# Changing a minibinder against an AraC family regulator

The target is an AraC family transcriptional regulator from Bacillaceae, possibly a single domain of it.

Target sequence: MEKLSDYSILTGYSNRQVILNEYLDEDYLEERHGFHFQTVAVTDSILAFSRKGKSDFYIPIEKSAHFYVNDDFQNYYILRNGSKRLEIYFP

Starting binder sequence: MTLEDIRTFDDAEELFRERFIEVGLSSEYASELASSTRAFFRPTGGSLEEYVSILNSFYEDLAQ

Structure prediction before any mutation:
Amino acid sequence: MEKLSDYSILTGYSNRQVILNEYLDEDYLEERHGFHFQTVAVTDSILAFSRKGKSDFYIPIEKSAHFYVNDDFQNYYILRNGSKRLEIYFP
Amino acid sequence: MTLEDIRTFDDAEELFRERFIEVGLSSEYASELASSTRAFFRPTGGSLEEYVSILNSFYEDLAQ
Repeated sequence: MEKLSDYSILTGYSNRQVILNEYLDEDYLEERHGFHFQTVAVTDSILAFSRKGKSDFYIPIEKSAHFYVNDDFQNYYILRNGSKRLEIYFP
Repeated sequence: MTLEDIRTFDDAEELFRERFIEVGLSSEYASELASSTRAFFRPTGGSLEEYVSILNSFYEDLAQ
């Protein structure tokens, strides 16, 4: 697992699909989302996916969270805060 | 084939590859989208139902 210093790499993805896995604990997947999006914006507190004909999809980013690349797959990213994590995959 | 006919990951992958082509994706991209999504589900332990739900969400979004 390799830490990245910059979330902005995510903004390079556009007009494609994403899968988001939200874990409350290392072993507990709380929610899984999948959708087609137009653009993704990254701020200090929010990851925002714009969608055609639908409202934006928002994921809060916690202040203490750290951003990582997972070597197992291309286009696969992890946002981690303690035992909580968000897995982001662009298939 | 319809959603009700799906019994396996292979069924789902085939159905949605065809649906992605229907909405304008190339054959190669449609195949890659379905297979890459399936490969991602393998390590996470995702169910067939979850795989179908995700692929259908992609399809509905692309179809609009």

All structures and binding effects here are computational predictions, not experimental measurements.

## 1. S57→Y

Problem: How does S57→Y, in the binder's helix 3, compare with the parent (the best design so far, here the starting one)?

Solution: The mutant comes out far behind in the prediction and is dropped. Serine hydrogen-bonds to the backbone of target G34; with tyrosine, the binder cannot be placed reliably. A ring probably lacks room so near the target's strand.

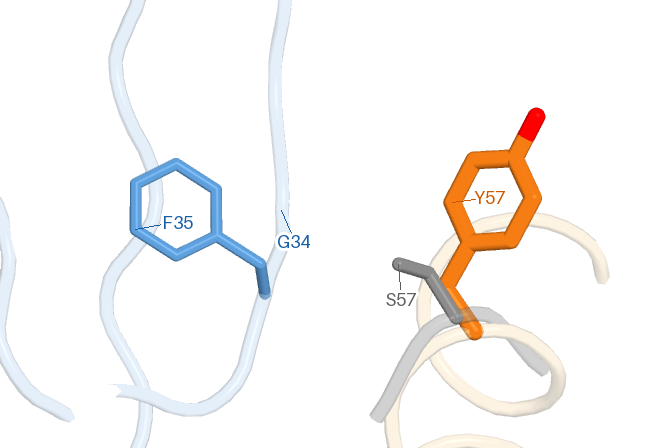
S57→Y beside target G34 and F35, with the old side chain gray, the new one orange and target residues blue. The close-ups each come from a single predicted structure, whose polar contacts are dashed; the text follows the consensus of the predictions, so the two can differ.

## 2. D61→E

Problem: What follows from D61→E in helix 3?

Solution: The modelled interface deteriorates sharply, and the parent stays. Glutamate retains the salt bridge to target K54 and contact with target H36, but loses aspartate's hydrogen bond to the H36 backbone. Binder S36 and I54 also lose packing. Length seems to matter as well as charge.

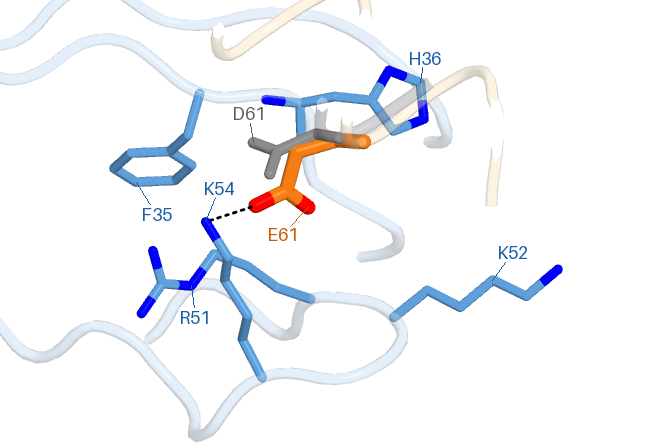
D61→E with target H36, K52 and K54.

## 3. Y29→K + S57→A

Problem: How does the binder respond to Y29→K in helix 2 plus S57→A?

Solution: The prediction is about level, so neither change is kept. Lysine gives up tyrosine's hydrogen bond to target Q17, and alanine only grazes target G34. Neither hydrogen bond looks essential, which suggests that tyrosine's problem at 57 is bulk.

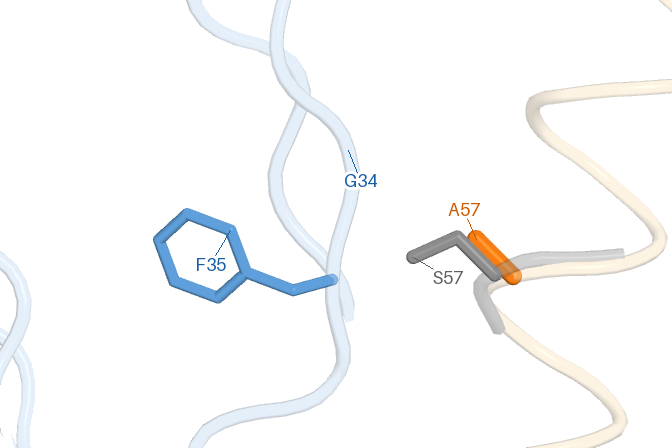
S57→A near target G34 and F35.

## 4. F41→M

Problem: What does F41→M do in helix 2?

Solution: It comes out ahead in the prediction and becomes the parent. Both side chains rest against target R32, but the backbone of binder T44 now hydrogen-bonds to that arginine, while binder P43 leaves target F73. Flexible methionine may let the helix settle better around R32.

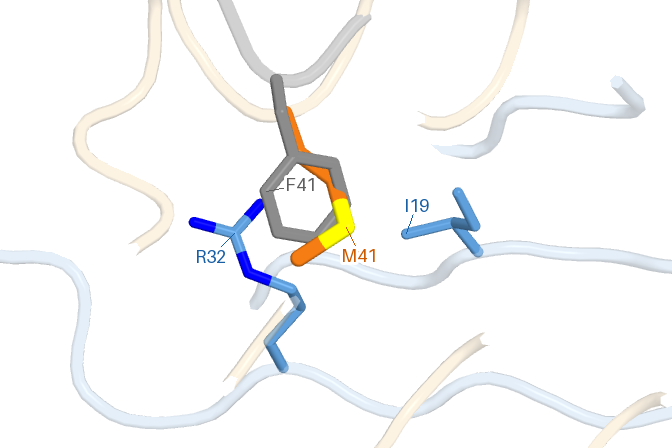
F41→M with target I19 and R32.

## 5. F58→Q

Problem: What is the effect of F58→Q in helix 3?

Solution: The mutant falls far behind in the prediction and is discarded. Phenylalanine covers target Q17, I19, G34, F35 and P91, whereas glutamine yields no dependable binding arrangement. A smaller, polar side chain probably cannot replace the ring on this largely nonpolar patch.

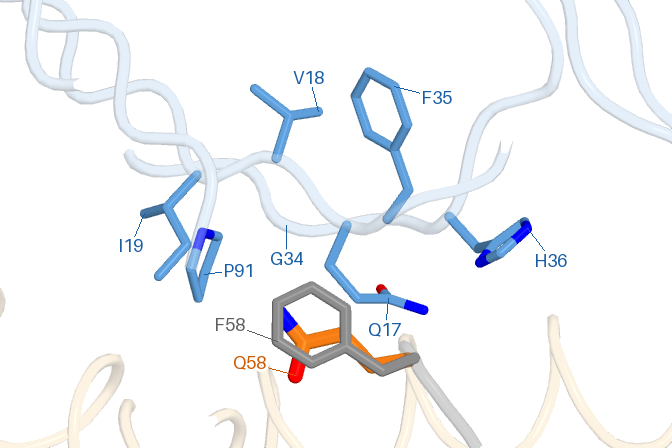
F58→Q among target Q17, I19, G34, F35 and P91.

## 6. M41→Q

Problem: How does the binder fare with M41→Q?

Solution: The modelled interface deteriorates, so methionine stays. Glutamine still lies against target R32, but the backbone hydrogen bond from binder T44 disappears. With phenylalanine also behind methionine, this site seems to prefer a chain that is both flexible and nonpolar.

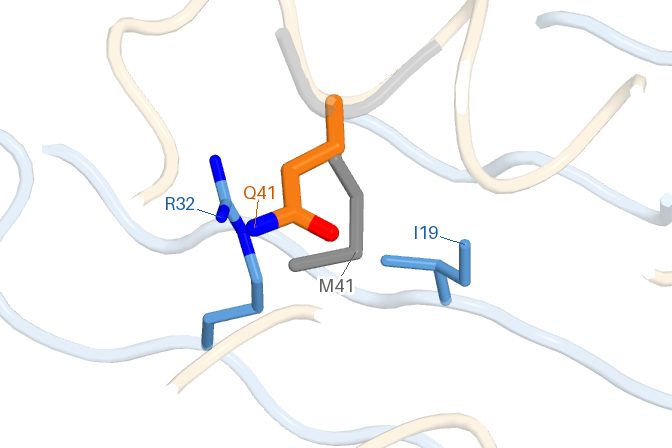
M41→Q next to target I19 and R32.

## 7. I54→F

Problem: Where does I54→F, in helix 3, leave the design?

Solution: It comes out behind in the prediction and is not kept. The ring retains isoleucine's contacts with target I19, R32 and G34 and adds H33. However, binder S57 loses its hydrogen bond to G34, and binder F58 leaves target P91. The extra bulk may displace these neighbours.

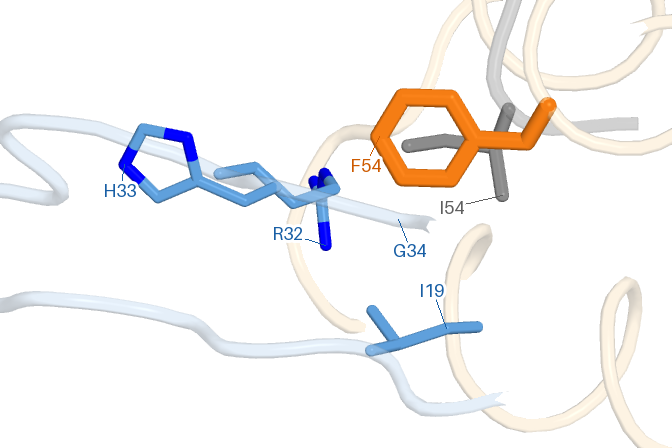
I54→F against target I19, R32, H33 and G34.

## 8. F58→L + Q64→F

Problem: What happens with F58→L plus Q64→F at the binder's C-terminus?

Solution: The pair lands far behind in the prediction, and the parent stands. The changes remove the ring at 58 and the glutamine that hydrogen-bonds to target K52, and the binder's placement becomes uncertain. Leucine may cover too little surface, but the two effects cannot be separated.

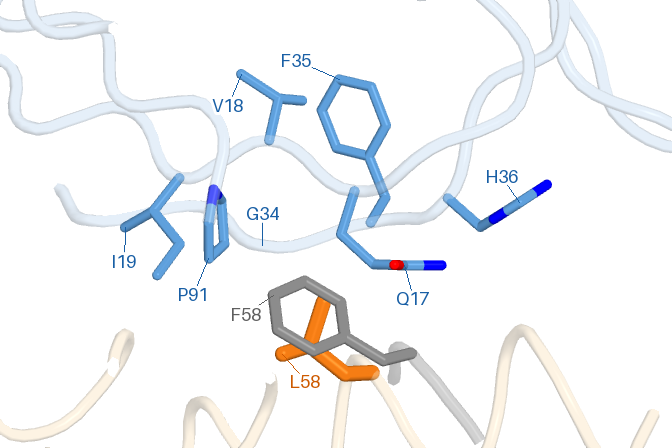
F58→L with target Q17, I19, G34, F35 and P91.

## 9. Y29→R + S36→A

Problem: What comes of Y29→R plus S36→A, both in helix 2?

Solution: The modelled interface improves, and both changes carry forward. Arginine preserves the hydrogen bond to target Q17 and adds one to the backbone of target P91, despite the like charge of target R16 nearby. Alanine touches P91 as serine does and generally suits helices. Either change could be responsible.

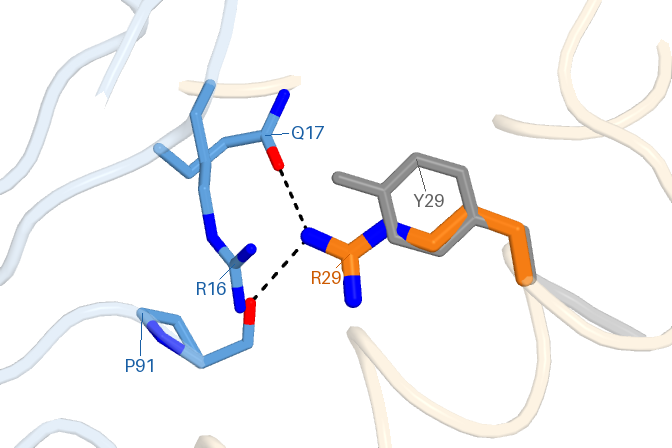
Y29→R near target R16, Q17 and P91.

## 10. G46→K + L62→S

Problem: How do G46→K, in a binder loop, and L62→S, in helix 3, affect the complex?

Solution: The modelled interface deteriorates badly, and both are dropped. Glycine brushes target R32, while lysine makes no lasting contact. Serine only skims target Q17 and H36, losing leucine's packing against H36, and binder I54 leaves target I19. Lost nonpolar contact, a strained loop or both may be to blame.

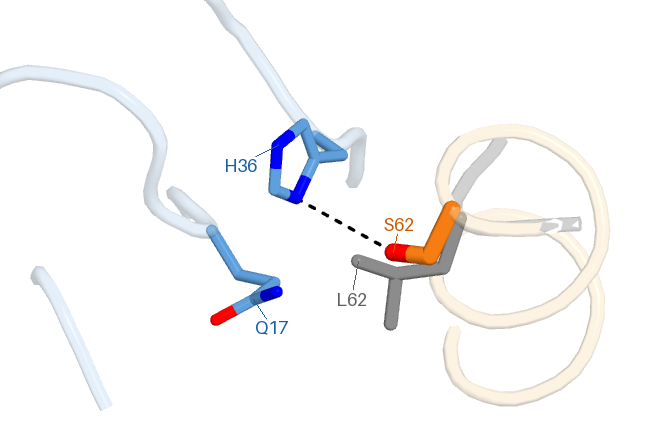
L62→S beside target Q17 and H36.

## 11. L33→D + F58→K

Problem: What results from L33→D in helix 2 plus F58→K?

Solution: This mutant comes out far behind in the prediction and is set aside. The binder shifts on the target. Aspartate loses leucine's contacts with target Q17 and P91; lysine keeps only P91 of the ring's partners and nears the positive target R16. Binder R29 loses its hydrogen bonds, though binder T37 gains bonding to target Y89. Charging these nonpolar positions together probably disrupts the fit.

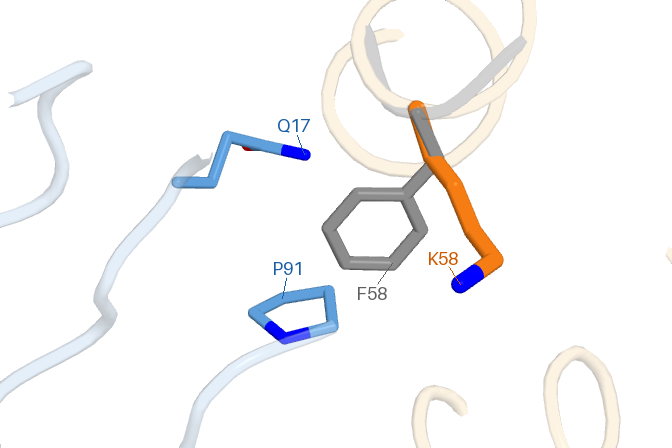
F58→K with target Q17 and P91, the old binder overlaid on the new pose.

## 12. F40→I

Problem: What does the prediction make of F40→I in helix 2?

Solution: The modelled interface deteriorates greatly, so phenylalanine remains. Its ring spans target I19, F73, Y76 and Y89, while isoleucine reaches only the tyrosines. Being hydrophobic is apparently not enough to fill this aromatic pocket.

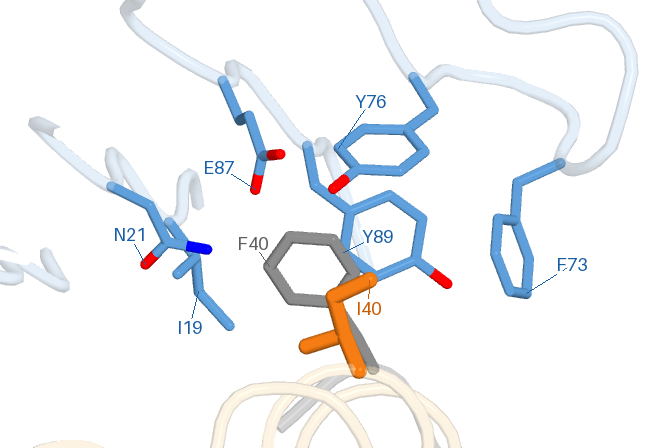
F40→I among target I19, F73, Y76 and Y89.

## 13. S27→P

Problem: How does S27→P, early in helix 2, compare with the parent?

Solution: The modelled interface is essentially unchanged, and serine is retained. Neither residue makes sustained contact with the target. Proline is often tolerated at the start of a helix, which may apply here.

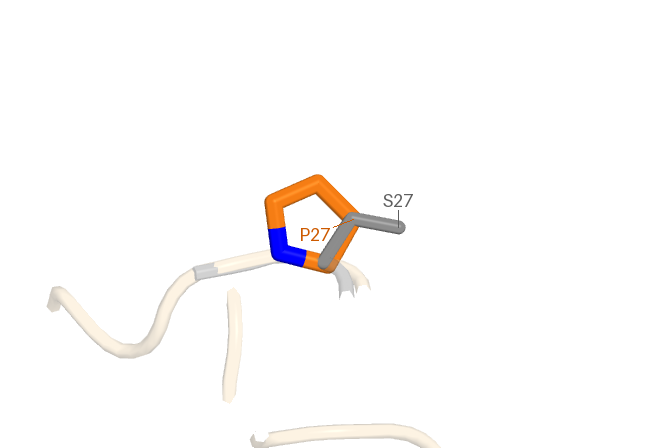
S27→P, with no target residue close enough to draw.

## 14. P43→H

Problem: What is the effect of P43→H, late in helix 2?

Solution: The mutant comes out ahead in the prediction and is the new parent. Proline has no steady partner, whereas histidine lies against target D72, F73 and Y76. Binder A39 gains contact with F73 as binder F40 loses it. The imidazole ring likely suits this partly aromatic, partly polar edge.

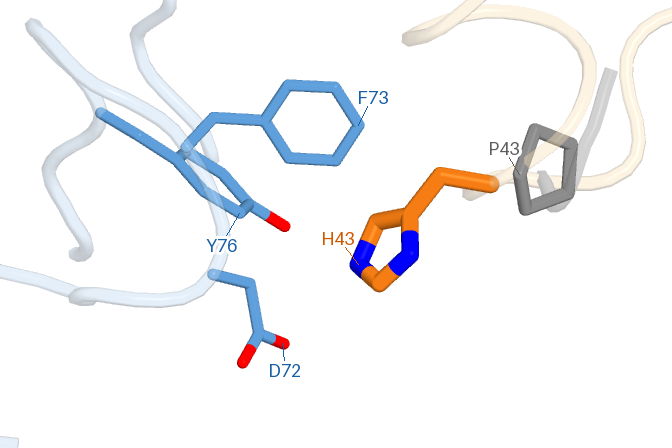
P43→H with target D72, F73 and Y76.

## 15. F58→E

Problem: How does this parent respond to F58→E?

Solution: The modelled interface deteriorates, and the change is not adopted. Glutamate touches target Q17 and hydrogen-bonds to target H36, but abandons the ring's contacts with I19, G34, F35 and P91. The new bond seems only partial compensation. The setback is milder than with glutamine, though the parents differ.

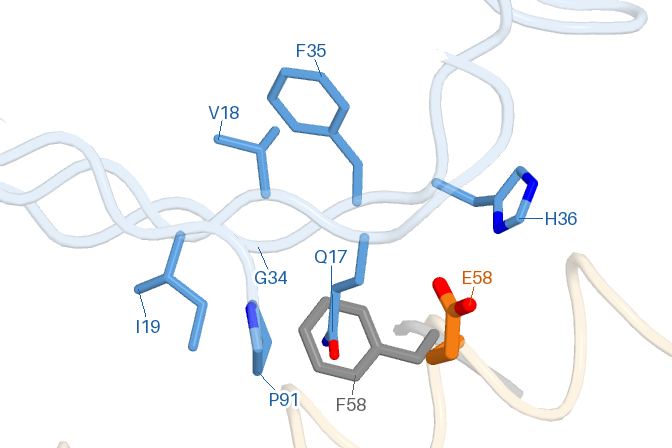
F58→E near target Q17, I19, F35, H36 and P91.

## 16. T44→V

Problem: What does T44→V do at the end of helix 2?

Solution: It comes out about even in the prediction, so the parent is kept. Valine lacks threonine's hydrogen bond to target R32 and only lightly meets target N21, Y23, R32 and E87. The hydroxyl appears to contribute little.

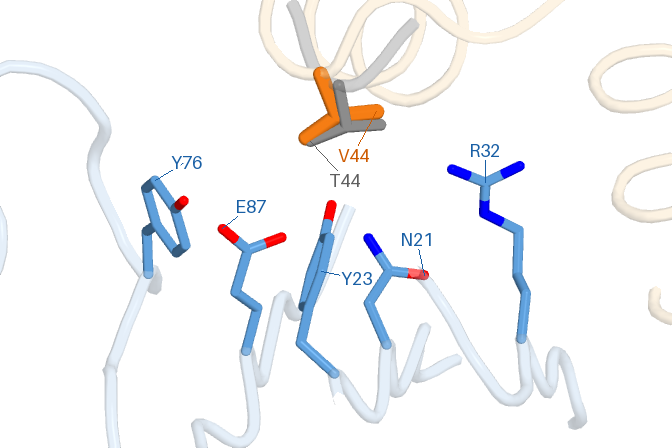
T44→V beside target N21, Y23, R32 and E87.

## What the target wants

The best design is mutant 14, carrying Y29→R + S36→A + F41→M + P43→H. It comes out far ahead of the start in the prediction, and its interface is modelled with confidence.

Final binder sequence: MTLEDIRTFDDAEELFRERFIEVGLSSERASELASATRAFMRHTGGSLEEYVSILNSFYEDLAQ

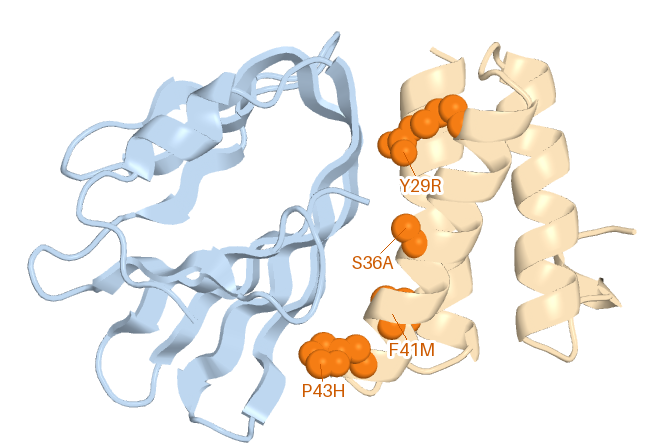
The final complex, with the target pale blue, the binder pale orange and side chains that differ from the start as orange spheres.

The predictions favor an interface built on two binder phenylalanines: F40 against target I19, Y76 and Y89, and F58 over target Q17, I19, G34, F35 and P91. Around them, they favor isoleucine at 54, flexible methionine at 41 beside target R32, and histidine at 43 against target D72, F73 and Y76. Binder L33 and L62 add nonpolar contact, although they were replaced only in paired changes.

At the edges, the predictions favor short, acidic D61, which reaches both target K54 and the target H36 backbone, and the combination of binder R29 and A36 near target P91. Binder E50 forms a salt bridge to target R32, but its importance is untested. The hydroxyls at binder positions 44 and 57 appear dispensable.

The changes to avoid, by these predictions, are replacing either central phenylalanine, putting large rings at 54 or 57, making 41 polar and lengthening the acid at 61.